The target is an archaeal Roadblock/LAMTOR2 domain-containing protein, possibly one domain of it: MQPALEGVIATAKKCAPSIHAIFIIDSAGSVSATSDPAPIPISDLSFLSSLMLIAQHIASGFKLGNVNHMFLEGKEKSMILIKATDKNSIVAVIENSMPTPPALVSLRIIVEHLKKLEELTGESQTIP

The starting binder is an antibody Fv: VH: QVQLQETGGGLVQPGGSMKISCVTSGFTSDFLWPSWVRQSPGKGLEWVAEILKFGPIVTTYYAPSVKGRFTVSRDDSQNMVYLQMNNLRAEDTGIYYCAQNSMDRDAFDYWGQGTTVTVSS VL: DIVLTQTPLTLPVSPGQRATISCRASQSVQFIGTSFLNWYQQKPGQPPKLLVHAASSLHSGVPARFSGSGSGTDFTLTIHPVEPEDFATYYCQQEDISPSTFGGGTKLEIK

Structure prediction before any mutation:
């Protein structure tokens, strides 16, 4: 599972140069796969999991419905947090100076891969 | 320039099987992936199947109307994609297009001329 | 599955006029602010030809008289002014949620 997901993430960065980093995190905030061994501490990723819980609480109070994603727009980079499945979320850091559409396609593909892998109970490839 | 060419269509009886093929110059890129789209006489377009290679994972997708009966596959060494169609029904009759989806547009920007499949007694 | 409903089924117009074709999705086809809704033109005996992707992005080589608009569930293809070569069938298509689906088509006819 993890090596195959890291291959998918590496391809996503290759196909979408605006992607600075991608992390796949579980519901407890643990990293399942990452594109970047760079200096983002694991504890900072745990805070993002807590942020998603807080966001859902606030959304419930304002009757927004379930939070599907969060977009944090900075001046230099943006961060997208996506609830891909009940078990897994995607955190993507995007360079604002570069074209965004390939990044969105790559992220959508990763979401679909995660959904399909969970349906297949661990199969990393789909056989017809 | 991408070129797509379908072959293998023809007449088949209900319950029969047929394999159609597409040769393309675009299958070697992770940015581009082939799909099958069909069109019935006098009806609209229907996406049928898609085979995506993204990193180490090859994933196939099927329309509900063909899932379990059709199998899409690829041979990258020959730039071929195949559609094996089993247990064919009259409603499977139509023109089958090989089309290329692209990552930067997420749309079918190149199409073959199509091959006709007729399911009739 | 996402159902795409096109209206009208047939649209008679005269050359020089404006043609407006509607596509309504049964649920949103938007992923993180981008609507993955495409438009195709098909003439008899030919495969479809891409006109618009991502709701409003004109494909290379398509004349500027074509434009797409809308987001979420409601989308429009506009042709202004209609030229004689534009009489054809037009299809919308969504790529947001598997399976990908097409609208039923709108035939643009000379009035």
């Amino acid at each position: 599972m993890q090596p195959a997901l890291e291959g998918v993430i590496a391809t996503a960065k290759k196909c979408a140069p605006s992607i600075h980093a991608i992390f796949i995190i579980d519901s407890a905030g643990s990293v399942s796969a990452t594109s970047d061994p760079a200096p983002i501490p694991i504890s900072d990723l745990s805070f993002l999991s807590s942020l998603m819980l807080i966001a859902q609480h606030i959304a419930s109070g304002f009757k927004l419905g379930n939070v599907n994603h969060m977009f944090l727009e900075g001046k230099e980079k943006s961060m997208i947090l996506i609830k891909a499945t009940d078990k897994n979320s995607i955190v993507a850091v995007i360079e604002n100076s570069m074209p965004t559409p390939p990044a969105l396609v790559s992220l959508r593909i990763i979401v679909e891969h995660l959904k399909k892998l969970e349906e297949l109970t661990g199969e990393s490839q789909t056989i017809p | 320039q991408v070129q797509l060419q379908e072959t293998g269509g023809g007449l088949v009886q209900p319950g029969g099987s047929m394999k159609i093929s597409c040769v393309t110059s675009g299958f070697t890129s992770d940015f581009l992936w082939p799909s099958w789209v069909r069109q019935s006489p006098g009806k609209g377009l229907e996406w049928v199947a898609e085979i995506l290679k993204f990193g180490p994972i090859v994933t196939t997708y099927y329309a509900p109307s063909v899932k379990g009966r059709f199998t899409v596959s690829r041979d990258d060494s020959q730039n071929m994609v195949y559609l094996q169609m089993n247990n064919l029904r009259a409603e499977d009759t139509g023109i089958y297009y090989c089309a290329q989806n692209s990552m930067d547009r997420d749309a079918f920007d190149y199409w073959g001329q199509g091959t006709t499949v007729t399911v009739s007694s | 599955d996402i159902v795409l409903t096109q209206t009208p089924l047939t649209l008679p117009v005269s050359p020089g006029q404006r043609a407006t074709i509607s596509c309504r999705a049964s649920q949103s086809v938007q992923f993180i602010g981008t609507s993955f809704l495409n438009w195709y033109q098909q003439k008899p005996g030919q495969p479809p030809k891409l006109l618009v992707h991502a709701a409003s992005s004109l494909h290379s080589g398509v004349p500027a008289r074509f434009s797409g608009s809308g987001s979420g569930t409601d989308f429009t293809l506009t042709i202004h002014p209609v030229e004689p070569e534009d009489f054809a069938t037009y299809y919308c298509q969504q790529e947001d949620i598997s399976p990908s689906t097409f609208g039923g088509g709108t035939k643009l006819e000379i009035k």

The site is mostly helical. One stretch presents Val8, Thr11, Ala12 and Cys15. Another mixes nonpolar Leu104, Val105 and Ile109 with charged Arg108 and Lys116, while strands contribute His69, Ile80 and Ile82. Antibody residues are marked heavy or light and numbered sequentially along each chain; unmarked residues are the target's. All structures and binding effects here are computed predictions, not laboratory measurements.

Problem: How does the starting design respond to heavy T59S in CDR-H2 with light F31S in CDR-L1?

Solution: It underperforms in silico, so both changes are dropped. Heavy Thr59 rests against Lys116, and light Phe31 against Leu104 and Arg108; with the serines, the antibody cannot be placed reliably. Lost nonpolar surface is a plausible cause, at either position.

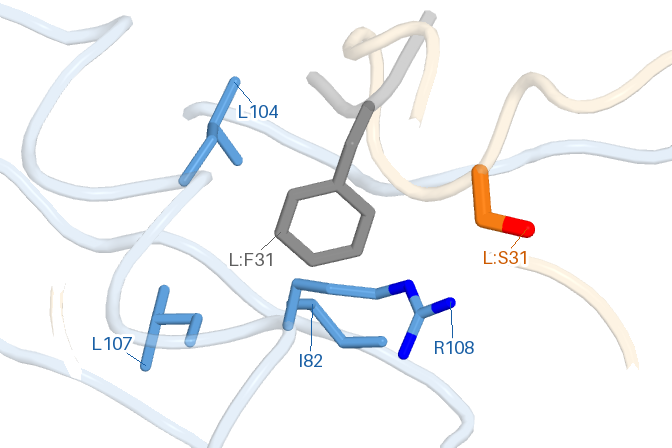
Light F31S, with the old side chain gray, the new one orange, and target Ile82, Leu104, Leu107 and Arg108 blue. These views use one predicted model apiece and draw its polar contacts as dashes; a bond that most other predictions lack is treated as absent in the text.

Problem: What does light I32Y, in CDR-L1, do?

Solution: The modelled interaction gets weaker, and the starting design stays. Light Ile32 fits against His69, Ile80, Ile82 and Leu104, whereas tyrosine yields no dependable pose. Its long ring and polar tip probably suit this largely aliphatic patch poorly.

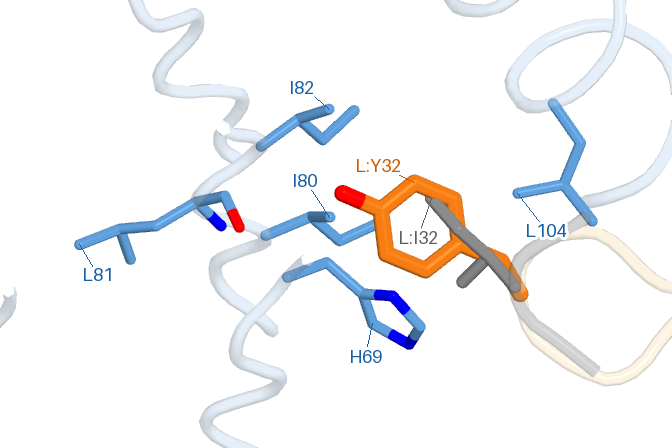
Light I32Y, overlaid on the earlier pose near target His69, Ile80, Ile82 and Leu104.

Problem: What follows from light F36Y, in the same loop?

Solution: This variant underperforms in silico and is set aside. Light Phe36 touches Val105, but the tyrosine version has no trustworthy placement. The added hydroxyl may be costly to bury without a partner.

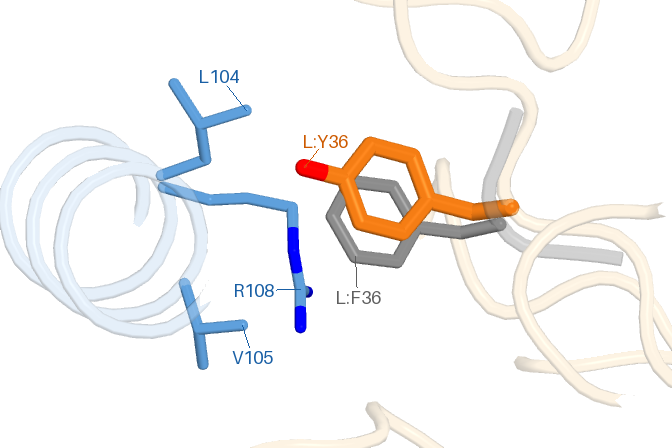
Light F36Y, overlaid on the earlier pose beside target Leu104, Val105 and Arg108.

Problem: How do heavy F31Y in CDR-H1 and heavy D106S in CDR-H3 fare together?

Solution: The pair outperforms the start in silico, giving the current lead. Either ring at heavy position 31 touches Cys15. Heavy Asp106 contacts Val105 and forms a salt bridge with Arg108, while serine only grazes them. Elsewhere, light Asp96 gains a backbone hydrogen bond to Arg108 and CDR-L1 shifts its strand contacts. That rearrangement may offset the lost bridge, but neither change can be credited alone.

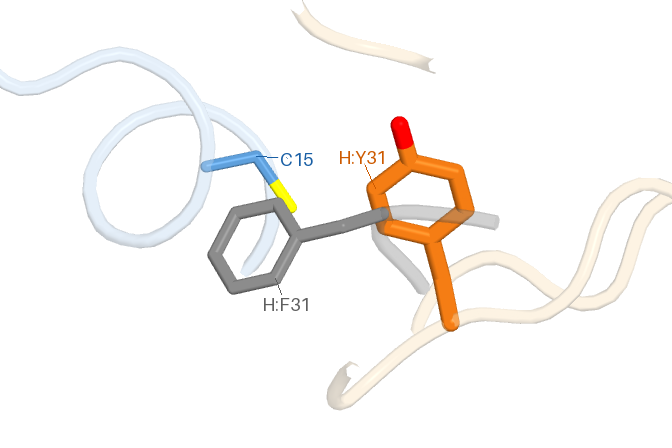
Heavy F31Y beside target Cys15, with the old binder overlaid on the new pose.

Problem: What is the effect of heavy P34T, in CDR-H1?

Solution: The modelled interaction gets stronger, and the change is kept. Neither residue touches the target steadily, so contacts do not explain it. Replacing rigid proline might let the loop settle differently.

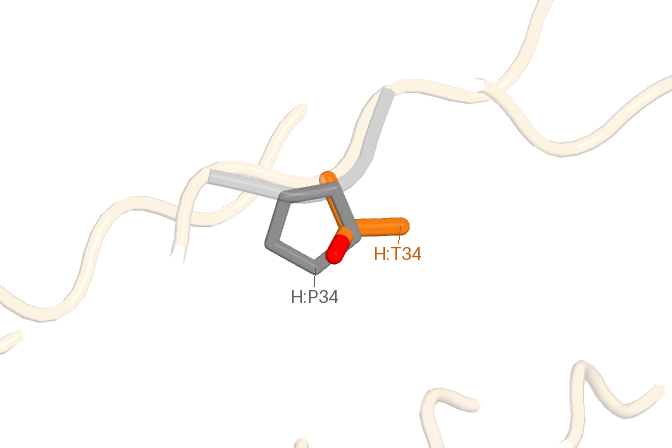
Heavy P34T, with no target residue near enough to show.

Problem: And heavy R105P, in CDR-H3?

Solution: It roughly ties with the current lead in silico and is not adopted. Neither arginine nor proline makes a lasting target contact here, which fits the indifference.

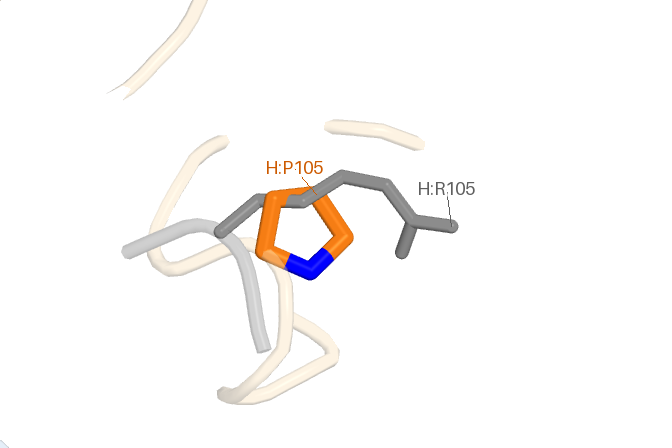
Heavy R105P, with no target residue within drawing range.

Problem: What if heavy R105P comes with heavy I57L in CDR-H2 and light Q30S in CDR-L1?

Solution: Together they outperform the current lead in silico, and all are carried forward. Heavy Ile57 meets Val8 and His113; leucine keeps His113 and trades Val8 for Pro3. Nearby, heavy Phe54 takes over Cys15 from heavy Tyr31, and heavy Gly55 loses its backbone hydrogen bond to Thr11. The other changed positions have no steady contact, so CDR-H2 repacking is a reasonable but unproven explanation.

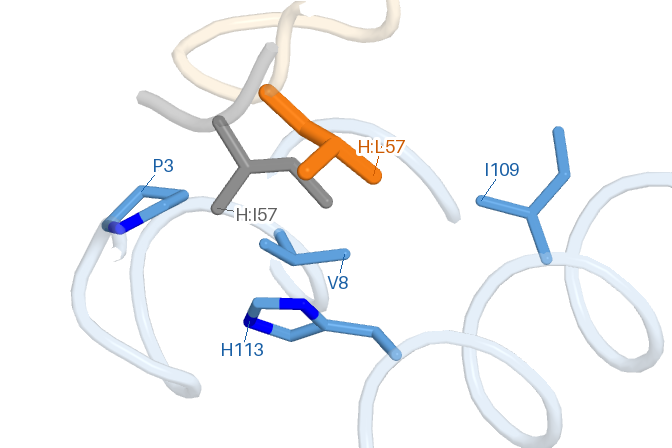
Heavy I57L among target Pro3, Val8, Ile109 and His113.

Problem: What comes of heavy P56T in CDR-H2 with light F31V and F36I?

Solution: The modelled interaction gets much weaker, and the current lead stands. Heavy Pro56 lies on Pro3, Gly7 and Val8. Light Phe31 covers Leu104, Leu107, Arg108 and Val111, with light Phe36 sharing Leu104 and Arg108. The variant finds no convincing pose. Short, branched replacements may fail to cover these helices, though the blame cannot be divided.

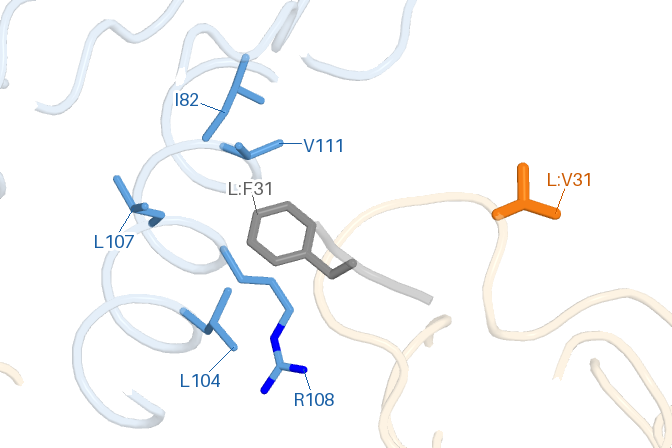
Light F31V, overlaid on the earlier pose near target Leu104, Leu107, Arg108 and Val111.

Problem: How does light F36L do alongside light E95D and S98G in CDR-L3?

Solution: In silico this step outperforms the current lead and replaces it. Light Leu36 keeps the ring's contact with Arg108 but gives up Leu104. Light Asp95 retains glutamate's backbone hydrogen bond to Arg108 and adds a salt bridge, perhaps because the shorter acid positions its charge better. Light position 98 has no steady contact either way. Light Ile97 also reaches Arg108 and Ile109, and heavy Tyr61 hydrogen-bonds to Lys116. The credit belongs to the set.

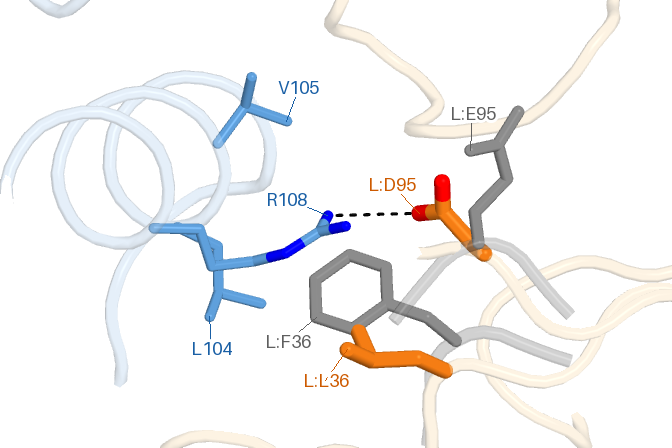
Light F36L and E95D, with target Leu104, Val105 and Arg108.

Problem: What happens with heavy Y31R in CDR-H1 and heavy D104K in CDR-H3?

Solution: The variant underperforms by a wide margin in silico and is discarded. Heavy Tyr31 only brushes Cys15 and Val105, while heavy Asp104 sits against Pro101 and Pro102. Neither replacement holds a contact, and the heavy Tyr61 bond to Lys116 disappears. Extra positive charge may be unwelcome at a site bearing Arg108 and Lys116.

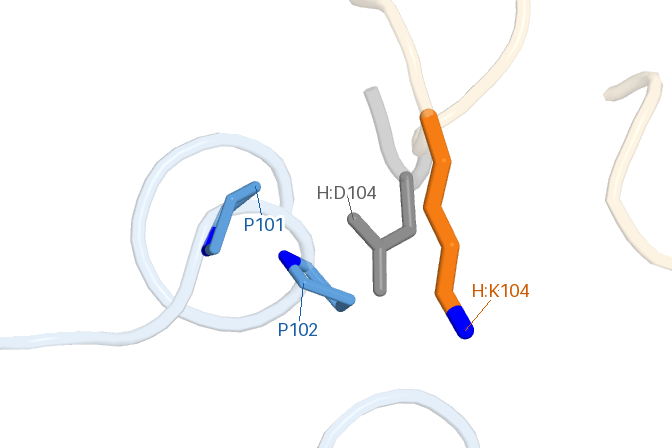
Heavy D104K near target Pro101 and Pro102.

Problem: Where does heavy F54H, in CDR-H2, take the design?

Solution: The modelled interaction becomes far weaker, so phenylalanine stays. It nestles among Val8, Thr11, Ala12, Cys15, Ser106 and Ile109. Histidine keeps most of these neighbours and hydrogen-bonds to Ser106, but loses Cys15. The new bond apparently cannot repay burying a polar ring in a mostly nonpolar pocket.

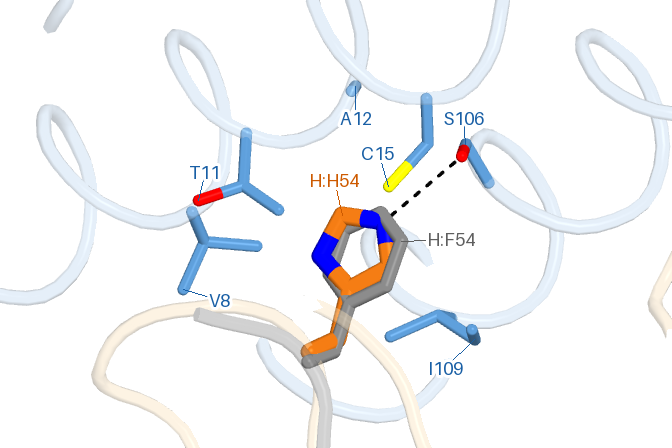
Heavy F54H among target Val8, Thr11, Ala12, Cys15, Ser106 and Ile109.

Problem: How about heavy D104F?

Solution: It underperforms in silico, and aspartate is retained. Both residues lie against Pro101 and Pro102, so local contacts explain little, although heavy Trp33 loses Val105 and heavy Tyr61 its bond to Lys116. A small acid may suit the start of this helix better than either phenylalanine or lysine.

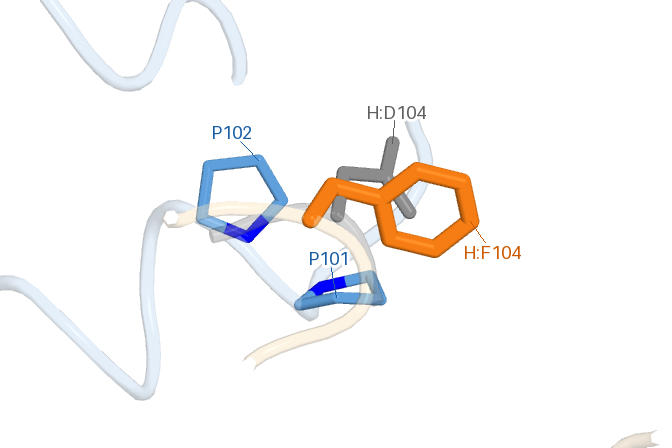
Heavy D104F beside target Pro101 and Pro102.

Problem: What results from combining heavy F54V with light I32Y and D95E?

Solution: A much weaker modelled interaction leaves the current lead in place. No reliable pose emerges. The changes plausibly underfill the heavy Phe54 pocket, crowd His69, Ile82 and Leu104, and disturb the Arg108 salt bridge, but their shares are unknown.

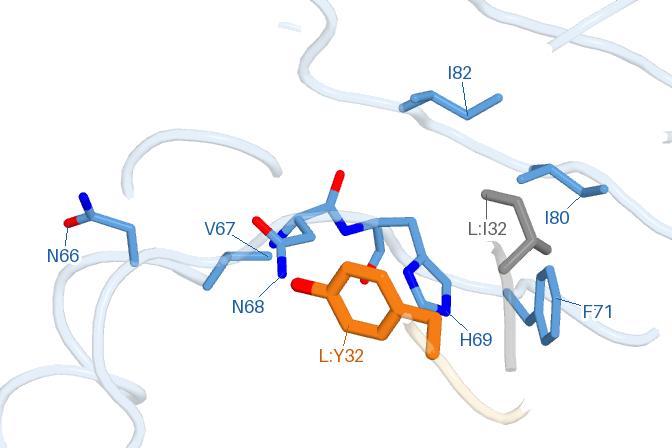
Light I32Y, overlaid on the earlier pose near target His69, Phe71, Ile80 and Ile82.

Problem: What do light F31D in CDR-L1 and light D96Y in CDR-L3 bring?

Solution: They underperform heavily in silico and are not kept. Light Phe31 spans Leu104, Leu107, Arg108 and Val111, light Asp96 just skims Arg108, and the variant's placement is uncertain. Putting a charge on that nonpolar surface is a likely cost, though the tyrosine may contribute.

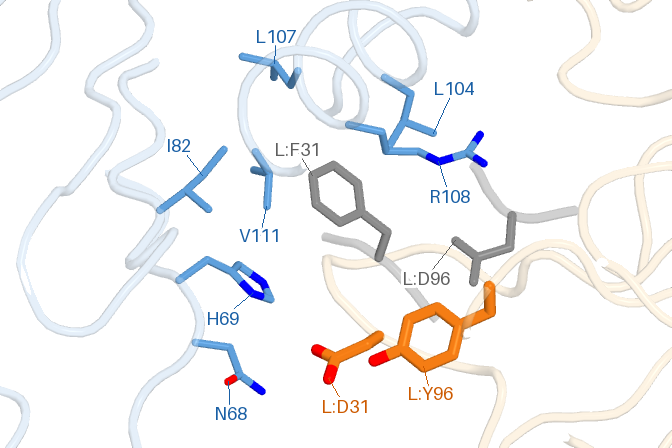
Light F31D and D96Y, overlaid on the earlier pose near target His69, Leu104, Leu107, Arg108 and Val111.

The best design carries heavy F31Y, P34T, I57L, R105P and D106S with light Q30S, F36L, E95D and S98G. It far outperforms the start in silico and has a confidently predicted interface: VH: QVQLQETGGGLVQPGGSMKISCVTSGFTSDYLWTSWVRQSPGKGLEWVAEILKFGPLVTTYYAPSVKGRFTVSRDDSQNMVYLQMNNLRAEDTGIYYCAQNSMDPSAFDYWGQGTTVTVSS VL: DIVLTQTPLTLPVSPGQRATISCRASQSVSFIGTSLLNWYQQKPGQPPKLLVHAASSLHSGVPARFSGSGSGTDFTLTIHPVEPEDFATYYCQQDDIGPSTFGGGTKLEIK

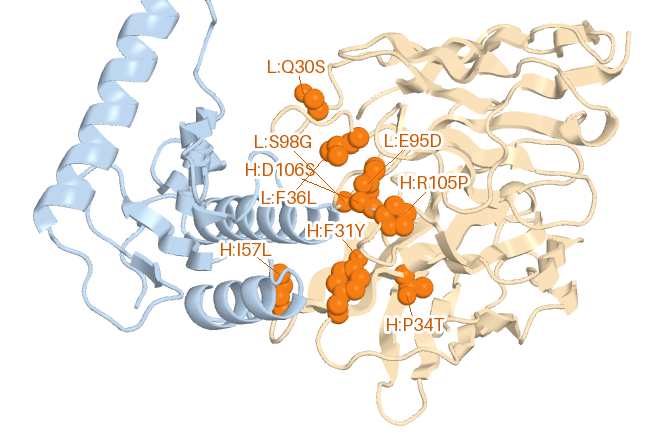
The final complex, with the target pale blue, the binder pale orange and side chains that differ from the start as orange spheres.

Against this target, the predictions favor nonpolar anchors: phenylalanine at heavy 54 between Val8, Cys15 and Ile109, phenylalanine at light 31 across Leu104 to Val111, and isoleucine at light 32 against the strands. Around Arg108 they favor a combination of light Asp95 for the salt bridge, light Leu36 and Ile97 for packing, and heavy Ser106, which hydrogen-bonds to it in the final model. They also prefer a small acid at heavy 104 and threonine over proline at heavy 34. They disfavor tyrosine at light 32 or 36, a polar ring at heavy 54 and bulk at heavy 104. On the evidence of combined changes only, they also discourage shrinking the phenylalanine anchors or adding positive charge at heavy 31 and 104.